The target is preprotein translocase subunit SecB from Listeria.

Target sequence: MKLELIAMTVNELNMVRVGYDDTKIGSEYSDVEIVEIDLADEGEGYFELIFKTGAQIDDLLYYSASIQAKIVAHEIDNETFESEITENIDEAAMPLFAKASQLLTNLSAEVSPIPQIVLFSANYDDSQD

Starting nanobody, numbered sequentially along the chain: EVQLQASGGGFVQPGGSLRLSCAASGYDVSRIHVGWFRQAPGKEREFVSAIINSDGGDTYYADSVKGRFTISRDNSKNTVYLQMNSLRAEDTATYYCAPVVLFGGGNFFPVRRYWGQGTQVTVSS

All structures and binding changes here are computational predictions, not experimental observations.

## Trial 1

The predicted effect of G26S and I32K on binding was strongly negative. In CDR1, Gly26 had only grazed the target's Ser83, while Ile32 lay against its Thr86 and Glu87. The variant had no reliable bound structure. Lysine may have fitted that helical surface poorly despite the nearby glutamate, but losing glycine's flexibility could also have mattered. The starting design remained the incumbent.

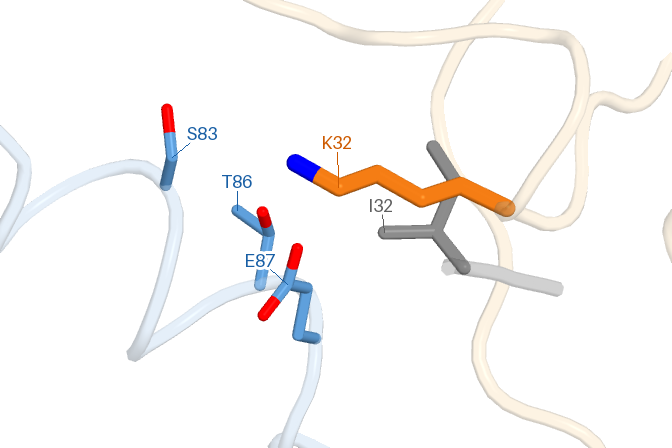
I32K near target Ser83, Thr86 and Glu87, with the old side chain gray, the new one orange and the target's residues blue. Here and below, any dashes link polar atoms that lie close in one sampled model; the text follows the consensus of the predictions, so the two can differ.

## Trial 2

Y27K with G106F left the nanobody a much weaker predicted binder, and both were dropped. Tyr27 had rested on the target's Ser83 and Thr86, whereas Gly106 in CDR3 had no consistent partner. No dependable pose emerged, so removing one aromatic ring and inserting another were both plausible causes.

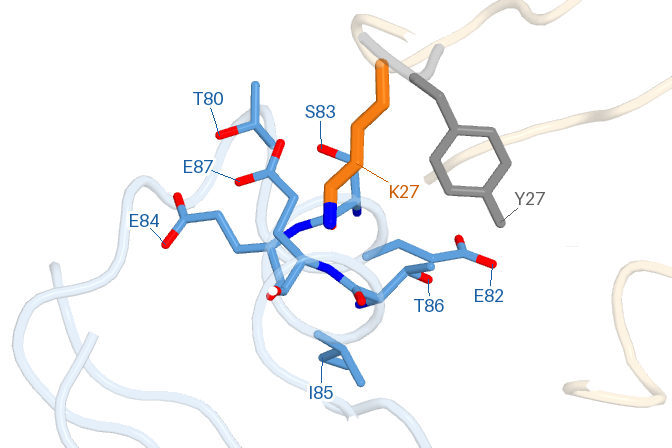
Y27K overlaid on the incumbent's pose, near target Ser83, Thr86 and Glu87.

## Trial 3

The substitutions were Y27F and Y114N, and the computed outcome was a decline. Phe27 still met the target's Ser83 but no longer Thr86. In CDR3, Tyr114 had contacted target Ile34 and Glu82, hydrogen-bonding to the latter; Asn114 merely brushed Glu82 and Thr86. The binder's Arg112 also stopped packing against target Glu33. Asparagine was probably too short to replace tyrosine, though its effect was not isolated. Neither substitution was kept.

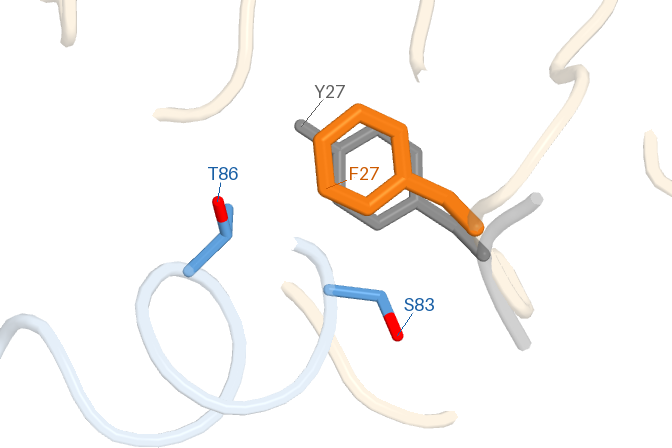
Y27F beside target Ser83 and Thr86.

## Trial 4

With I32H and R113Y, the binder was predicted to bind far worse, so the incumbent stood. Arg113 had formed a salt bridge with target Glu82, hydrogen-bonded to the Ile34 backbone and leaned against Ile34 and Ile37. Tyrosine cannot supply that charge, and histidine put a polar ring where Ile32 had met the target helix. The complex could not be modelled convincingly, and either change may have been responsible.

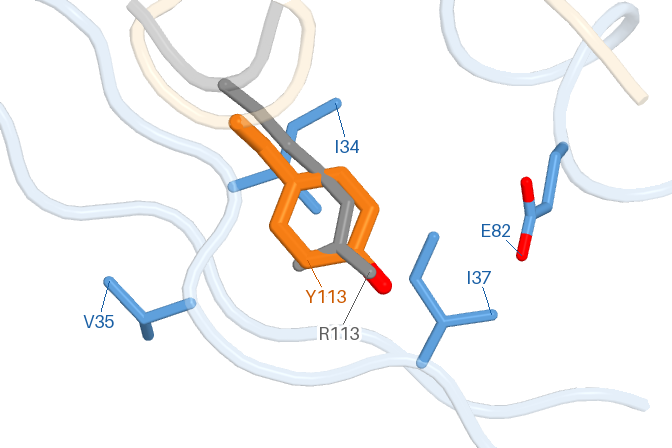
R113Y with target Ile34, Ile37 and Glu82.

## Trial 5

Y27I and V111D had a large negative effect on predicted binding and were discarded. The binder's Val111 had sat against target Ile34. Aspartate there would press a charge onto a hydrophobic side chain within an already acidic surface, while Ile27 lacked the ring that had covered target Ser83 and Thr86. These remained inferences, since the variant's placement was uncertain.

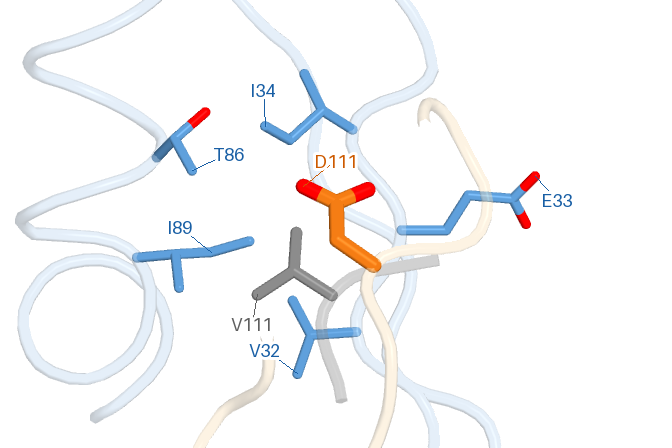
V111D among target Val32, Glu33, Ile34 and Ile89.

## Trial 6

Y27S and R31N made the nanobody a far weaker binder in the model, with no trustworthy pose, and were not retained. Arg31 had paired with target Glu87 in a salt bridge. Neutral asparagine and small serine presumably cost CDR1 both charge complementarity and contact area along the helix.

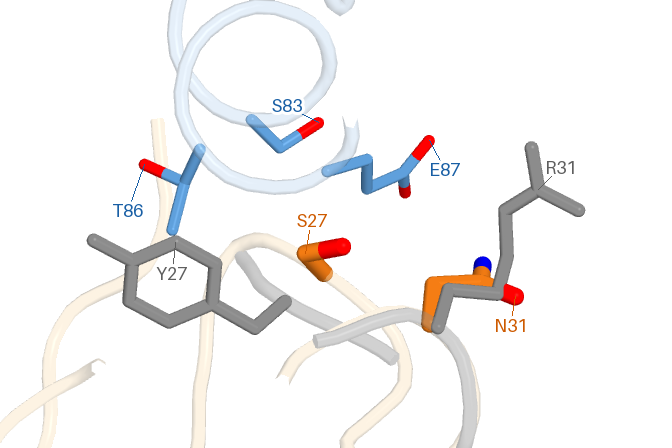
Y27S and R31N overlaid on the incumbent's pose, by target Ser83, Thr86 and Glu87.

## Trial 7

Next came V100M and V101Y, for which the prediction was a steep decline. Val100 had only skimmed target Ile89 and Asp90, but Val101 nestled among the target's hydrophobic Val32, Ile89 and Phe97. Two larger neighbours may have crowded this patch, although no credible complex was available to show it. The incumbent kept both valines.

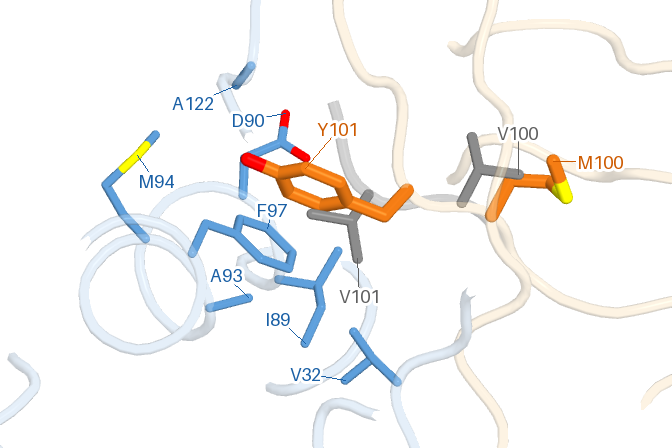
V100M and V101Y near target Val32, Ile89, Asp90 and Phe97.

## Trial 8

As for Y27Q and V101K, the binder was expected to bind much worse, and the pair was rejected. Lysine would bring a charge into Val101's greasy site, a likely desolvation penalty, while glutamine again removed the ring at binder position 27. Without a well-defined pose, the costs could not be separated.

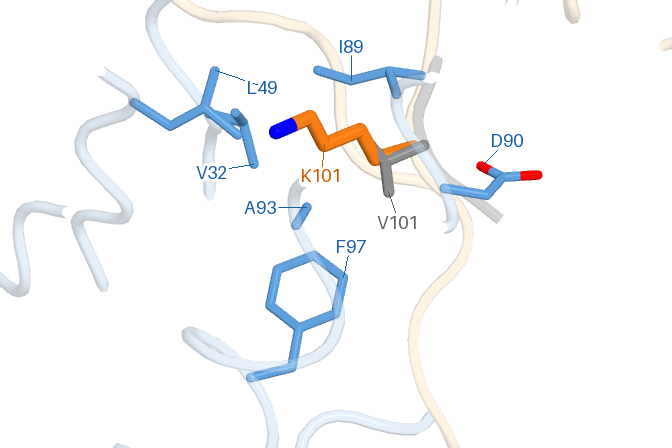
V101K overlaid on the incumbent's pose, among target Val32, Ile89 and Phe97.

## Trial 9

The modelled effect of L102G and G105Y on binding was positive. Leu102 had hydrogen-bonded to target Asp90 through its backbone; Gly102 made a backbone hydrogen bond to target Tyr124 instead. Tyr105 reached target Asp125, where glycine had only grazed Ala122.

The binder's Val111 also gained contact with target Ile89, and Arg112 added a backbone hydrogen bond with target Ile34. Arg112 lost its packing against Glu33, however, and Tyr114 its hydrogen bond to Glu82. Glycine may have let CDR3 settle differently while tyrosine added surface. Both entered the new incumbent.

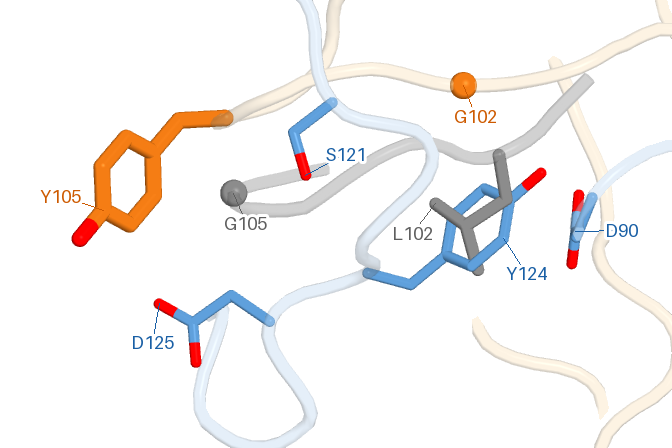
L102G and G105Y with target Asp90, Tyr124 and Asp125.

## Trial 10

G102F and V111F left a much weaker predicted binder, and the incumbent was unchanged. Gly102 had bonded to target Tyr124, and Val111 fitted against target Ile34 and Ile89. Phenylalanine could have restricted the loop at the first site or overfilled the second, but no reliable structure distinguished these possibilities.

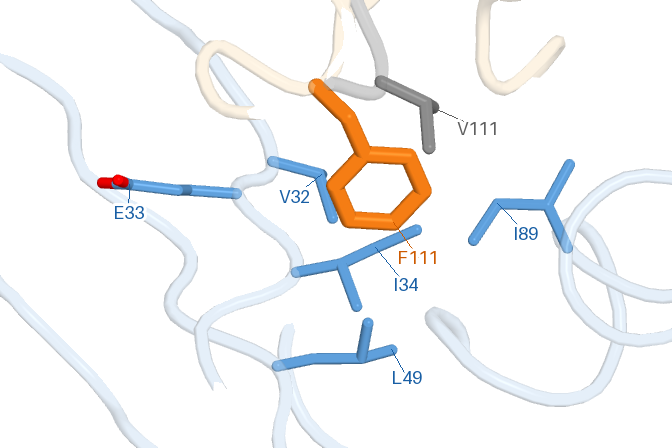
V111F overlaid on the incumbent's pose, near target Val32, Ile34 and Ile89.

## Trial 11

Y105G was combined with P110E, and computed binding fell sharply, leaving the pose unresolved. Reverting Tyr105 removed the ring that had met target Asp125. Pro110 had lain against target Asp31 and shared a backbone hydrogen bond with target Val32. Glutamate probably loosened this stretch of CDR3 and repelled the aspartate. Neither change was carried forward.

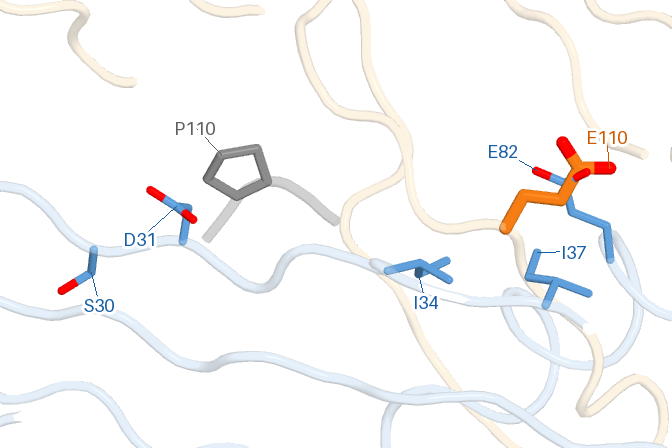
P110E overlaid on the incumbent's pose, with target Ser30 and Asp31.

## Trial 12

With I32W and V111S, the binder ended up binding far worse in the prediction, and both were abandoned. Tryptophan may have been too bulky against target Thr86 and Glu87, and serine too small and polar for target Ile34 and Ile89. As with every earlier replacement at these two binder positions, no convincing complex resulted.

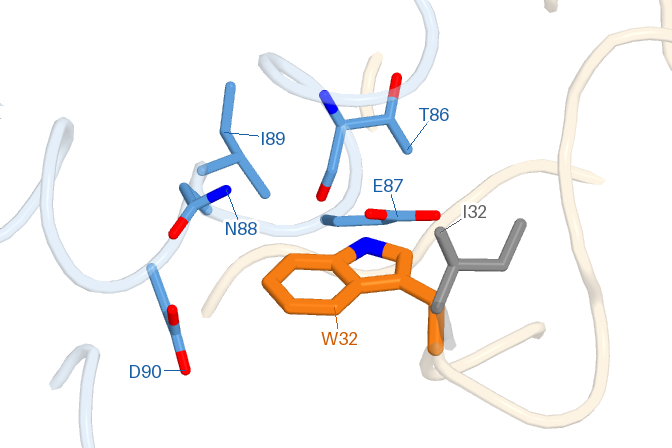
I32W beside target Thr86, Glu87 and Asp90.

## Trial 13

The effect of Y27F and I52L on predicted binding was favorable, and this became the incumbent. Phe27 preserved the contacts with target Ser83 and Thr86, suggesting that the hydroxyl was dispensable and that Y114N had been the likelier problem in trial 3. In CDR2, Ile52 had touched target Tyr124, whereas Leu52 had no consistent partner.

Elsewhere, the binder's Arg45 gained a salt bridge to target Asp31, Gly102 a backbone hydrogen bond to Asp90, and Arg112 renewed packing with Glu33. Val2, Tyr105 and Pro110 lost contact with target Ser83, Asp125 and Asp31, respectively. The substituted residues' own contacts did not explain the gain.

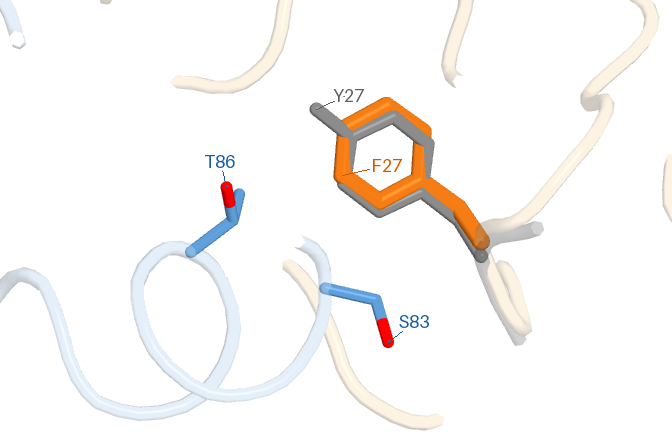
Y27F against target Ser83 and Thr86.

## Trial 14

D28T and N107R left the nanobody a stronger predicted binder, and both were kept. Binder position 28 had no lasting target contact before or after. Asn107 had none either, but Arg107 formed a salt bridge with target Glu28.

The binder's Tyr60 and Phe103 gained hydrogen bonds to the backbones of target Tyr124 and Ser121, and Glu44 gained packing against Glu28. Val101 and Gly102 lost their contacts with target Asp90, as did Phe103 with Ala122. Both substitutions made the binder more positive, which plausibly suited this acidic target.

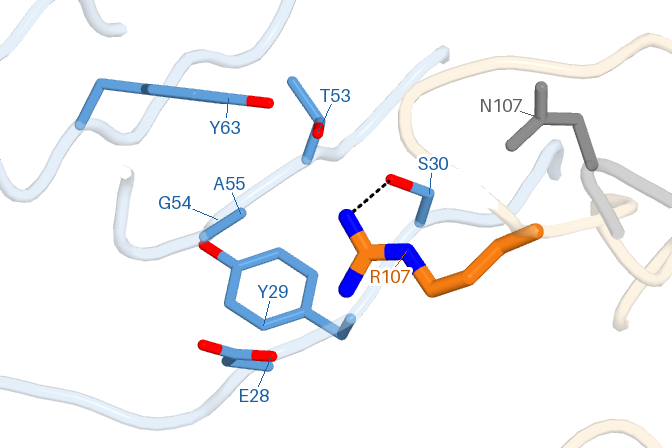
N107R near target Glu28, Tyr29 and Ser30.

## Trial 15

The substitutions V101Y and R107H brought a large decline in computed binding and were rejected. Tyr101 still contacted target Val32 and Phe97 and hydrogen-bonded to the Val32 backbone, but lost Ile89. His107 only skimmed target Glu28, without the salt bridge.

The binder shifted: Phe103 came against target Ser30, Phe120 and Ser121, while Glu44 left Glu28, losing its packing and hydrogen bond along with a like-charge approach. Extra bulk at 101 and lost charge at 107 probably both contributed.

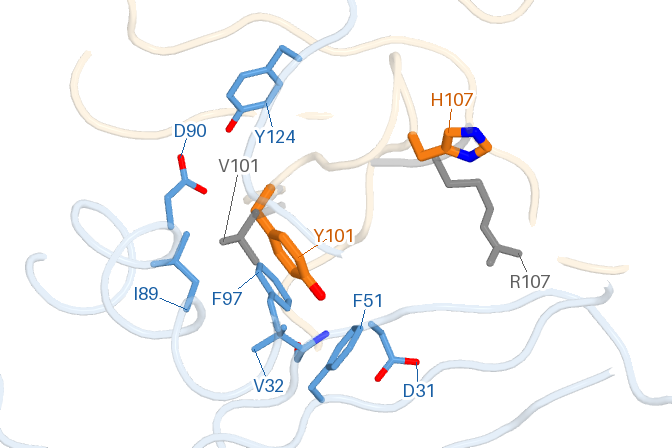
V101Y and R107H with target Val32, Ile89 and Phe97.

## The best design and what the target favors

The trial 14 design was best overall, carrying Y27F, D28T, I52L, L102G, G105Y and N107R. It was predicted to bind far better than the start, with a confidently modelled interface.

Final sequence: EVQLQASGGGFVQPGGSLRLSCAASGFTVSRIHVGWFRQAPGKEREFVSAILNSDGGDTYYADSVKGRFTISRDNSKNTVYLQMNSLRAEDTATYYCAPVVGFGYGRFFPVRRYWGQGTQVTVSS

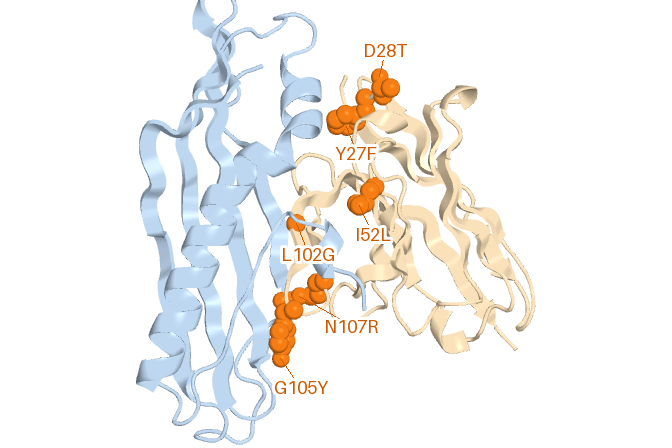
The final complex, with the target pale blue, the binder pale orange and side chains that differ from the start as orange spheres.

Every trial changed two residues, so preferences at single positions remained inferences. The predictions favored a hydrophobic center in CDR3: compact valines at 101 and 111 against target Val32, Ile89, Phe97 and Ile34, with Phe109, which was never varied, against Phe51, Phe97 and Phe120. Pro110 and Arg112 paired with the backbone of target Val32, and Gly102 hydrogen-bonded to target Tyr124. Tyr105 accompanied that glycine but had no steady contact in the final model.

Along the target's helix, the predictions favored an aromatic ring at binder position 27 for Ser83 and Thr86, isoleucine at 32, and Tyr114 for Glu82. The acidic rim suited arginines, with binder positions 31, 45, 107, 112 and 113 meeting target Glu87, Asp31, Glu28, Glu33 and Glu82, respectively.

The models argued against charge or extra bulk at binder positions 32, 101 and 111, serine at 111, non-aromatic residues at 27, glutamate at 110, shortening Tyr114, and giving up the salt-bridging arginines.